The binder covers a patch of strands and neighbouring loops on an arrestin-like N-terminal domain-containing protein from Posidoniimonas, where aromatic and aliphatic side chains lie beside acidic ones. All structures and effects described here are computed predictions for the interface, not measurements.

Target sequence: MTQLSSNPTAPLEPDVVIRFADSRRELDAGETLSASVSVLNADQLECRSAEVSVVWRTVGKGDEDLEVHFFERLLGDAAAFAEPYLIEATLPDSPLSYDGVSVKICWSVRLRLSLGGYRTHVTEAPFRLGAVGAPQAKAPA

Starting binder, a 65-residue minibinder: MEEKEFDEDEPSLASLIRFIMSKFPDYNILSMEPIEEDDDVSVYRVILANDDGEPVYDLIARRRR

In silico complex, binder last:
Amino acid sequence: MTQLSSNPTAPLEPDVVIRFADSRRELDAGETLSASVSVLNADQLECRSAEVSVVWRTVGKGDEDLEVHFFERLLGDAAAFAEPYLIEATLPDSPLSYDGVSVKICWSVRLRLSLGGYRTHVTEAPFRLGAVGAPQAKAPA
Amino acid sequence: MEEKEFDEDEPSLASLIRFIMSKFPDYNILSMEPIEEDDDVSVYRVILANDDGEPVYDLIARRRR
């Protein structure tokens, strides 16, 4: 893959890592999500603020809608990412993740960085929100 | 299963999903598939399951833009 020098005129890209507790990406409804957000090259960026959120979106015909379940805005020292930023968010009972042919419901932890020069950067780490211990239901005949 | 029909003025698919979940708070979407679409209306068949994963409701949901 690319390991050569970057384009000399290109802006430096944020190196974002989002880690879920116990590396679990399949979570139960009602469970508390625990995750950390790291920006590994933060000291080389002009990060002015950040927004960490837990979101779900619909995917389908051209129109993607984003819904915010959890949101925190980071300013000052928190936006410097000198340490990983830890979040905990109690997940709702609905809507569960759904992966249909035409309709999808996709959950993620989302970081939006506001950088110098009016630049923004978005990283999302997907996870699946499922029913607690329920067997998989069959569609009716 | 119980059959129900809804006809809602919803600006987005996500808002329709929120509406359905608000009406059926103890149920989850087992399947949701479009069955008709025209310029102003999208129609979905939605199967809702209980906590044990058994299908209980068979919905026809019309979303008017």
């Amino acid at each position: 893959m690319t390991q050569l020098s970057s384009n000399p005129t290109a802006p430096l890209e944020p190196d974002v890592v989002i880690r879920f507790a116990d590396s679990r990406r399949e979570l139960d409804a009602g469970e508390t999500l625990s995750a950390s957000v790291s920006v590994l090259n933060a000291d080389q960026l002009e990060c002015r603020s950040a927004e960490v959120s837990v979101v779900w979106r619909t995917v389908g015909k051209g129109d993607e809608d984003l819904e915010v379940h959890f949101f925190e805005r980071l300013l000052g020292d928190a936006a410097a990412f000198a340490e990983p930023y830890l979040i905990e968010a109690t997940l709702p009972d609905s809507p569960l993740s759904y992966d249909g042919v035409s309709v999808k419901i996709c959950w993620s932890v989302r970081l939006r960085l506001s950088l110098g020069g009016y630049r923004t950067h978005v990283t999302e780490a997907p996870f699946r929100l499922g029913a607690v211990g329920a067997p998989q239901a069959k569609a009716p005949a | 299963m119980e059959e129900k029909e809804f006809d809602e003025d919803e600006p987005s698919l996500a808002s329709l999903i929120r509406f359905i979940m608000s009406k059926f708070p103890d149920y989850n979407i087992l399947s949701m598939e479009p069955i008709e679409e025209d310029d102003d209306v999208s129609v979905y068949r939605v199967i809702l399951a209980n906590d044990d994963g058994e299908p209980v409701y068979d919905l026809i949901a019309r979303r008017r833009r």

The binder's first helix lies against target W56, T58, D65, E67, S94, P95, V103 and I105, while its second strand runs along target L96, Y98 and S102. Mutations are always in the binder, and each mutant is compared with its parent, the best design so far.

## Mutant 1

Problem: Binder strand residues L30 and S31 graze target Y98, and loop residue G53 grazes target A134 and P135. What do L30F, S31Q and G53S do together?

Solution: The predicted effect is negative, so the parent stays. The pose shifts, and S53 rests against target P135, while F30 and Q31 still only skim Y98. The contacts do not single out a cause.

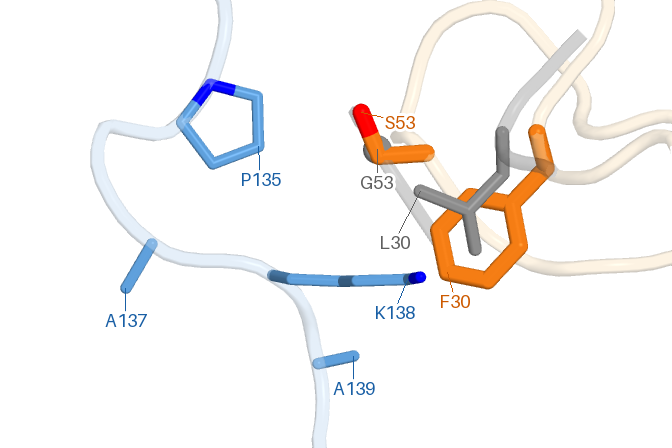
L30F and G53S near target P135, A137, K138 and A139, with old side chains gray, new ones orange and target residues blue. Dashes in these pictures mark polar contacts in a single prediction; the text counts only contacts that most of the models share.

## Mutant 2

Problem: Binder helix residue I17 nestles against target W56, P95 and I105; Y44 brushes target V103, and D51 brushes target A134. How does I17S with Y44W and D51V fare?

Solution: It is predicted to bind far worse and cannot be placed reliably. Serine probably leaves a hydrophobic patch uncovered, though the other mutations may contribute.

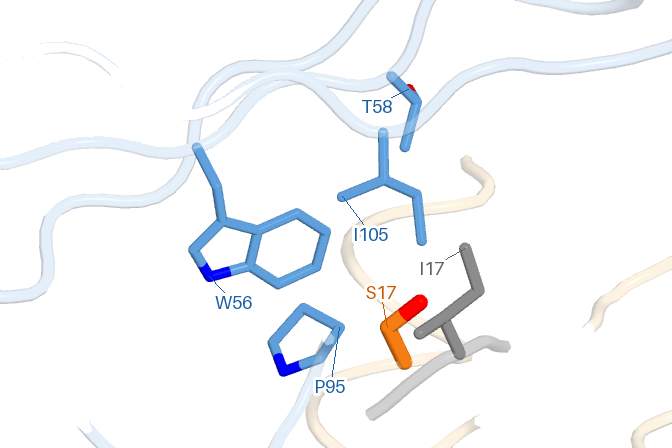
I17S with target W56, T58, P95 and I105.

## Mutant 3

Problem: Binder loop residue D52 lightly touches target A134 and P135. What follows from D52N?

Solution: Predicted affinity increases, and this mutant becomes the parent. N52 has no lasting target contact, so contacts do not explain the gain. Removing a negative charge may help against an acidic target.

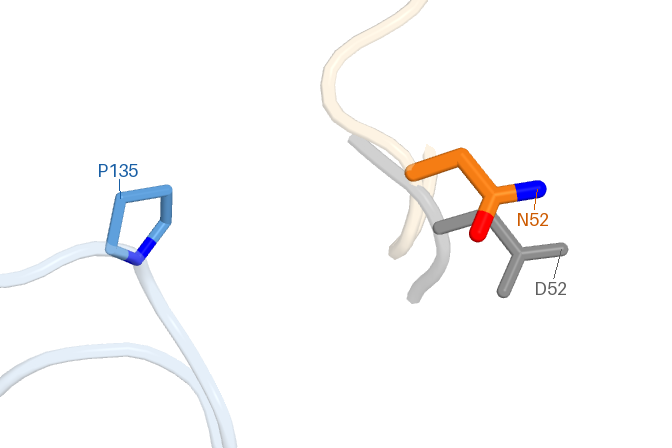
D52N with target P135.

## Mutant 4

Problem: Binder I29, in the second strand, leans on target Y98. What is the effect of I29M?

Solution: It is predicted to be strongly deleterious. M29 reaches target I105 as well as Y98, but binder R18 loses its packing with target W56, and binder M32 its packing with Y98. The longer side chain may unsettle its neighbours.

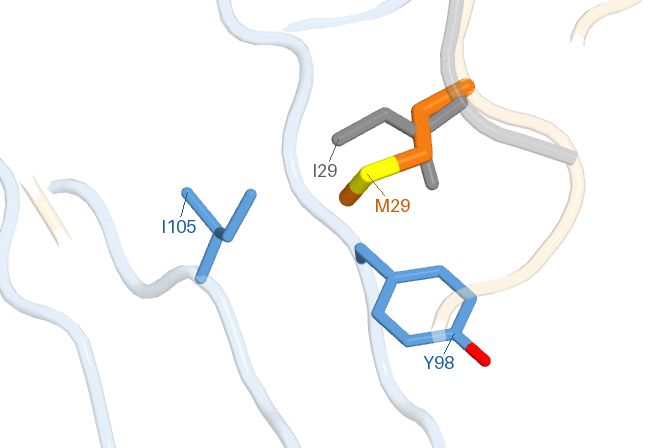
I29M with target Y98 and I105.

## Mutant 5

Problem: Binder I29 contacts target Y98, and E37, in the same strand, forms a salt bridge with target K61. What do I29V and E37Q do?

Solution: Predicted affinity decreases sharply. V29 still meets Y98, and binder N28 gains a hydrogen bond to the target L96 backbone, but Q37 only brushes target K61 and D63. The lost salt bridge, the smaller side chain at 29, or both could be responsible.

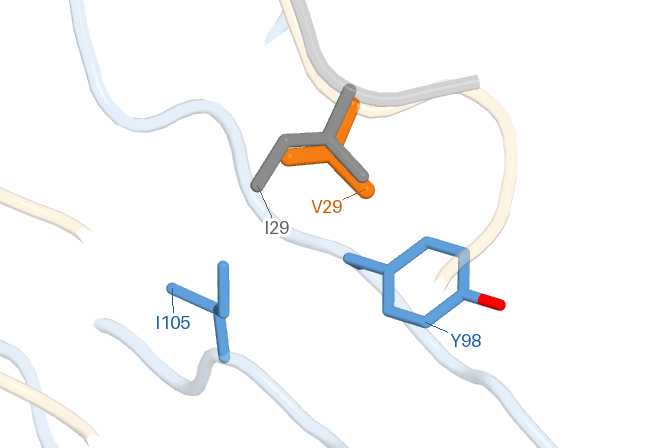
I29V with target Y98 and I105.

## Mutant 6

Problem: Binder I29 sits against target Y98, while Y44, in the third strand, skims target D63 and V103. How do I29T and Y44K affect binding?

Solution: The predicted effect is strongly negative, and no dependable binding mode emerges. Both mutations put more polar groups near hydrophobic target residues, a plausible cost that cannot be divided between them.

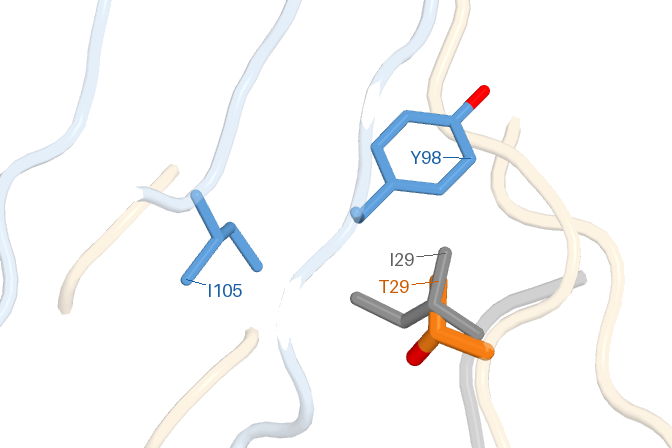
I29T overlaid on the parent's pose, with target Y98 and I105.

## Mutant 7

Problem: Binder helix residue A14 lies against target W56, D65 and E67. What does A14S change?

Solution: It is predicted to be neutral, and the parent is kept. S14 retains those contacts and adds hydrogen bonds to target E67 and, through the backbone, D65. These may only repay the cost of taking polar groups out of water.

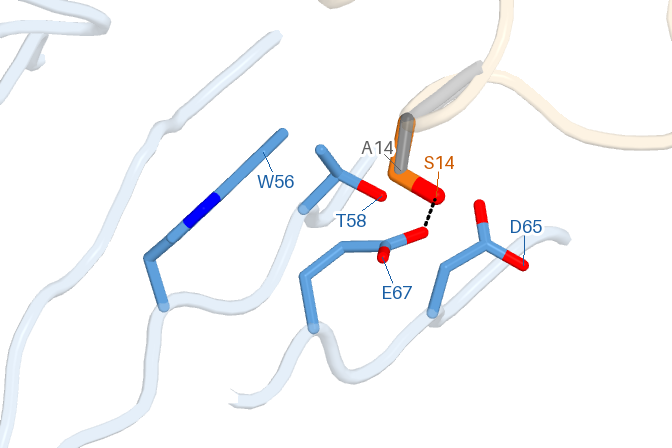
A14S with target W56, T58, D65 and E67.

## Mutant 8

Problem: Binder helix residue L13 fits against target T58 and V103, and its backbone hydrogen-bonds to target D65. What happens with L13F?

Solution: The mutant is predicted to bind much worse, and its placement becomes uncertain. Both residues are hydrophobic, so shape is the likely issue: a rigid ring seems to suit this spot less than leucine does.

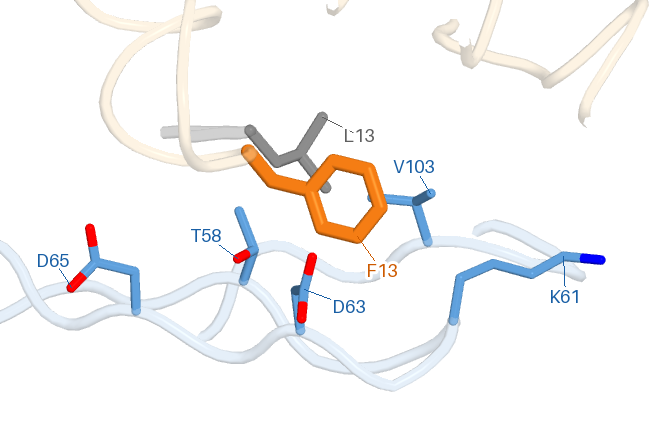
L13F with target T58, K61, D63, D65 and V103.

## Mutant 9

Problem: Binder A14 meets target W56, D65 and E67; I17 meets target W56, P95 and I105; and strand residue E33 grazes target Y98, V101 and S102. What comes of A14I, I17F and E33S?

Solution: Predicted affinity decreases steeply, with no trustworthy pose. Enlarging neighbouring helix residues may crowd target W56, although no mutation is isolated here.

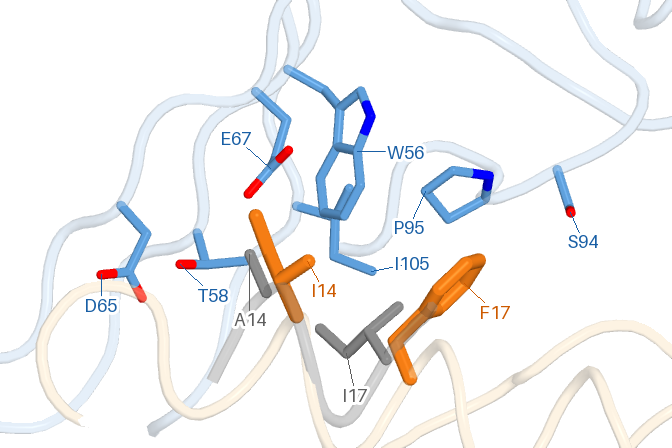
A14I and I17F overlaid on the parent's pose, with target W56, T58, D65, E67, S94, P95 and I105.

## Mutant 10

Problem: Binder L13 contacts target T58, V103 and D65; I29 rests on target Y98, which L30 grazes. How does L13A with I29F and L30I compare?

Solution: The combination is predicted to be highly deleterious, and the binder finds no reliable position. Alanine may leave a gap beside target V103, while phenylalanine may fit poorly beside Y98.

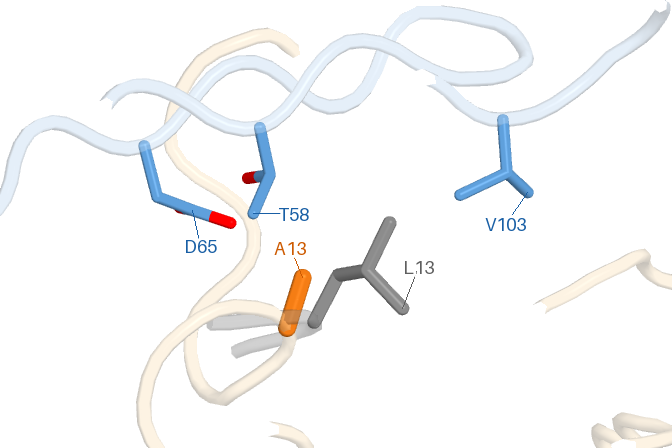
L13A overlaid on the parent's pose, with target T58, D65 and V103.

## Mutant 11

Problem: Binder A14 touches target W56, D65 and E67, whereas loop residue D26 and strand residue S42 have no regular target contact. What do A14S, D26G and S42D do?

Solution: The predicted effect is positive, and all three enter the new parent. S14 contacts target W56 and T58 and hydrogen-bonds to E67; G26 stays clear, and D42 grazes target K61. Binder R65 loses its salt bridge to target D63. Since A14S alone is neutral in the predictions, the gain probably involves the other mutations, though contacts hardly explain how.

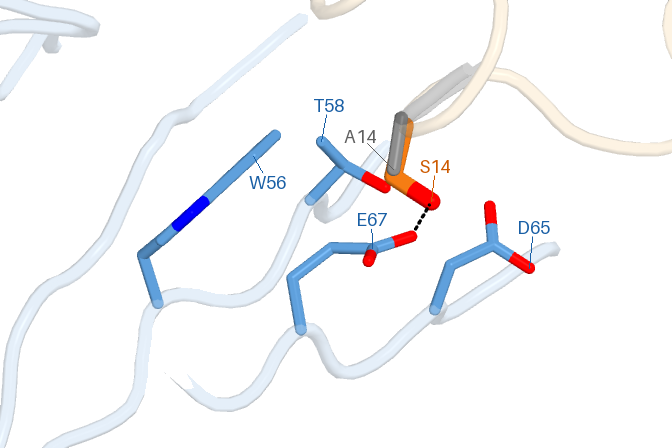
A14S with target W56, T58, D65 and E67.

## Mutant 12

Problem: Binder S14 touches target W56 and T58 and hydrogen-bonds to E67; binder R63, in the fourth strand, brushes target D63. What is the result of S14W with R63K?

Solution: This mutant is predicted to bind worse. W14 contacts target W56, D65 and E67, keeping a hydrogen bond to E67, and K63 forms a salt bridge with target D63. However, binder S12 and the L13 backbone lose their hold on target D65, suggesting that tryptophan displaces the start of the helix.

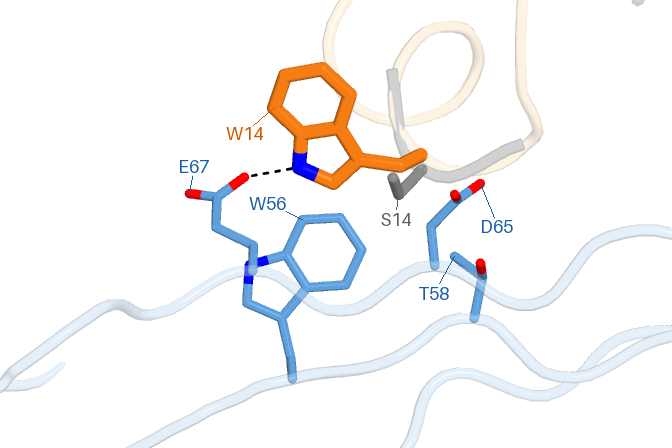
S14W with target W56, T58, D65 and E67.

## Mutant 13

Problem: Binder D9, in the first strand, has no regular target contact; P34, in the second, lies against target K61 and S102. What do D9Q and P34L bring?

Solution: The mutant is predicted to bind better and becomes the parent. Q9 remains off the interface, while L34 forms a backbone hydrogen bond to target S102. Binder S12 and S14 gain hydrogen bonds to target D65, and N28 meets target S94, though M32 loses its packing with Y98. Leucine has the backbone NH that proline lacks, which may extend strand pairing; removing D9's charge could also help.

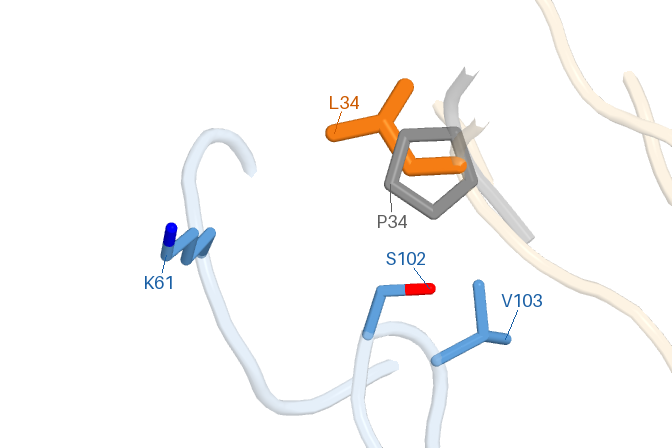
P34L with target K61, S102 and V103.

## Mutant 14

Problem: Binder L13 contacts target T58 and V103, and S14 touches target W56 and hydrogen-bonds to D65 and E67. How do L13M and S14W fare?

Solution: Their predicted effect is strongly negative. M13 keeps leucine's partners, and W14 touches W56, D65 and E67 but loses the E67 hydrogen bond. Binder L34 gains contact with target K61, while Y44 leaves target V103. Bulk at 14 is again a suspect, but methionine may share the blame.

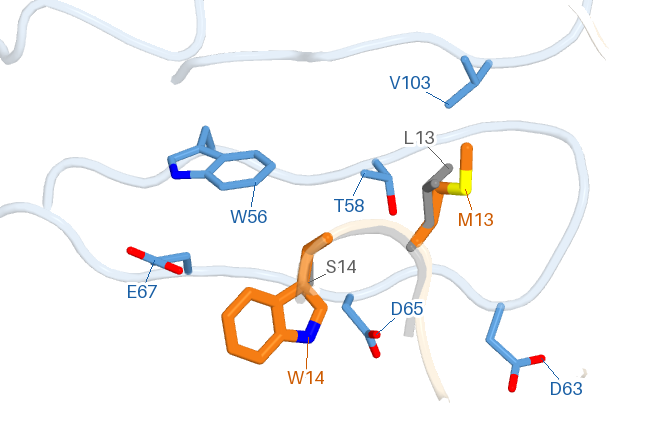
S14W and L13M with target W56, T58, D63, D65, E67 and V103.

## Mutant 15

Problem: Binder loop residue P11 has no lasting target contact, L13 meets target T58 and V103, and M32 touches V103 with a backbone hydrogen bond to target Y98. What do P11V, L13F and M32L do?

Solution: Predicted affinity decreases greatly. V11 stays clear, F13 adds a backbone bond to target D65, and L32 adds packing with Y98. Yet binder S12 and S14 lose their hydrogen bonds to D65. L13F is the likeliest cause, given its predicted cost alone.

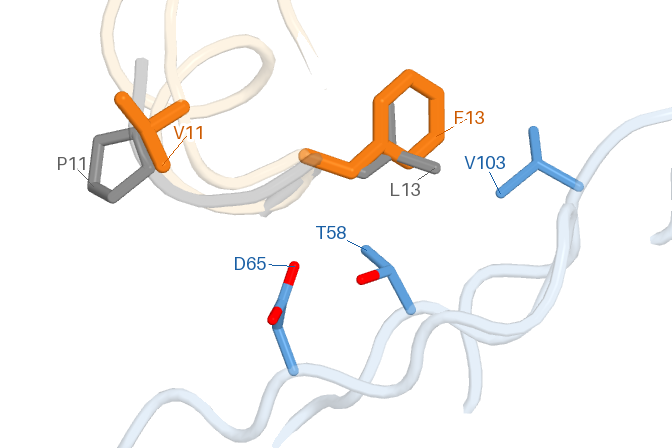
L13F and P11V with target T58, D65 and V103.

## Mutant 16

Problem: Binder strand residue S31 just reaches target Y98. What does S31G do?

Solution: Predicted affinity is essentially unchanged, so the parent stays. G31 still grazes Y98. Binder S14 gains packing with target D65 and M32 with Y98, while the S12 and S14 hydrogen bonds to D65 and N28's contact with target S94 disappear. The serine side chain appears dispensable.

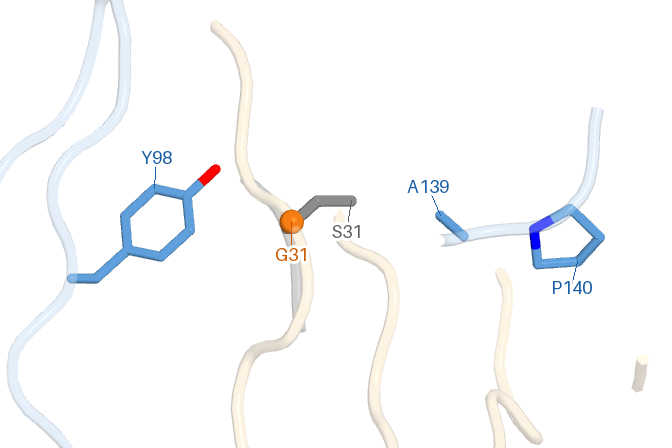
S31G with target Y98, A139 and P140.

## Mutant 17

Problem: Binder E33 skims target S102, and Y44 now rests against target V103. What follows from E33S and Y44R?

Solution: The pair is predicted to be severely deleterious. S33 still skims S102, and R44 hydrogen-bonds to it instead of covering V103. Binder M32 regains packing with target Y98, but L34 loses its backbone bond to S102. Arginine may disturb both hydrophobic packing and strand pairing, although E33S could contribute.

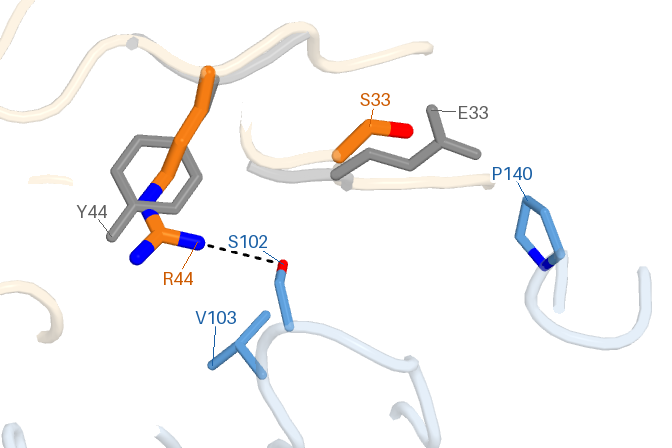
E33S and Y44R with target S102, V103 and P140.

## Mutant 18

Problem: Binder N28 touches target S94 and L96 and hydrogen-bonds to the D93 and L96 backbones. I29 contacts target Y98, and L34's backbone bonds to target S102. What do N28Q, I29H and L34F do?

Solution: The mutant is predicted to bind worse. Q28 loses the S94 contact and the L96 hydrogen bond, while H29 bonds to the L96 backbone and touches P95, L96 and Y98. F34 keeps the S102 bond and reaches target K61, and binder M32 meets Y98. The added contacts do not explain the decline; asparagine and isoleucine may simply fit this loop better.

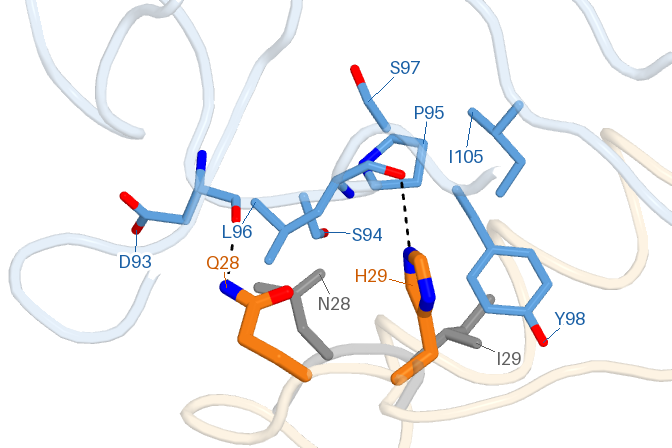
N28Q and I29H with target D93, S94, P95, L96, S97, Y98 and I105.

## The resulting design

Mutant 13 is the best overall, carrying D9Q, A14S, D26G, P34L, S42D and D52N. It has a confidently modelled interface and is predicted to bind far better than the starting binder.

Final sequence: MEEKEFDEQEPSLSSLIRFIMSKFPGYNILSMELIEEDDDVDVYRVILANDNGEPVYDLIARRRR

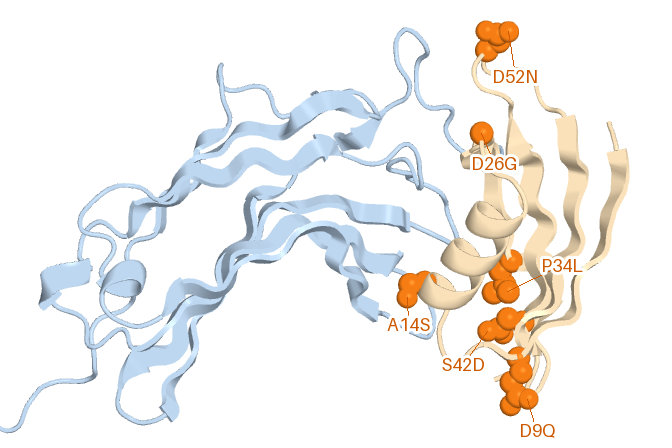
The final complex, with the target pale blue, the binder pale orange and side chains that differ from the start as orange spheres.

## What the target wants

On the binder's helix, the predictions favor medium-sized aliphatic side chains: L13 against target T58 and V103, and I17 against target W56, P95 and I105. Position 14 suits a small residue, alanine or serine. Around these, binder S12 and S14 hydrogen-bond to target D65, R18 pairs with target E67, and M21 covers target S94 and P95.

Along the binder's strands, they favor N28 bonding to the backbone of target D93 and L96, I29 against target Y98, and backbone hydrogen bonds from binder positions 32 and 34 to target Y98 and S102. Leucine at 34 appears preferable to proline. Binder Y44 covers target V103, and binder R63 pairs with target D63. Every improvement also removes a peripheral aspartate, though only D52N is tested alone, and one improvement adds an aspartate elsewhere.

The predictions argue against phenylalanine at 13, bulk at 14, replacing I17 or I29, and a basic residue at 44, with the firmest evidence from L13F and I29M, each tested singly. A new contact is not enough in itself, since it often comes at the expense of others nearby.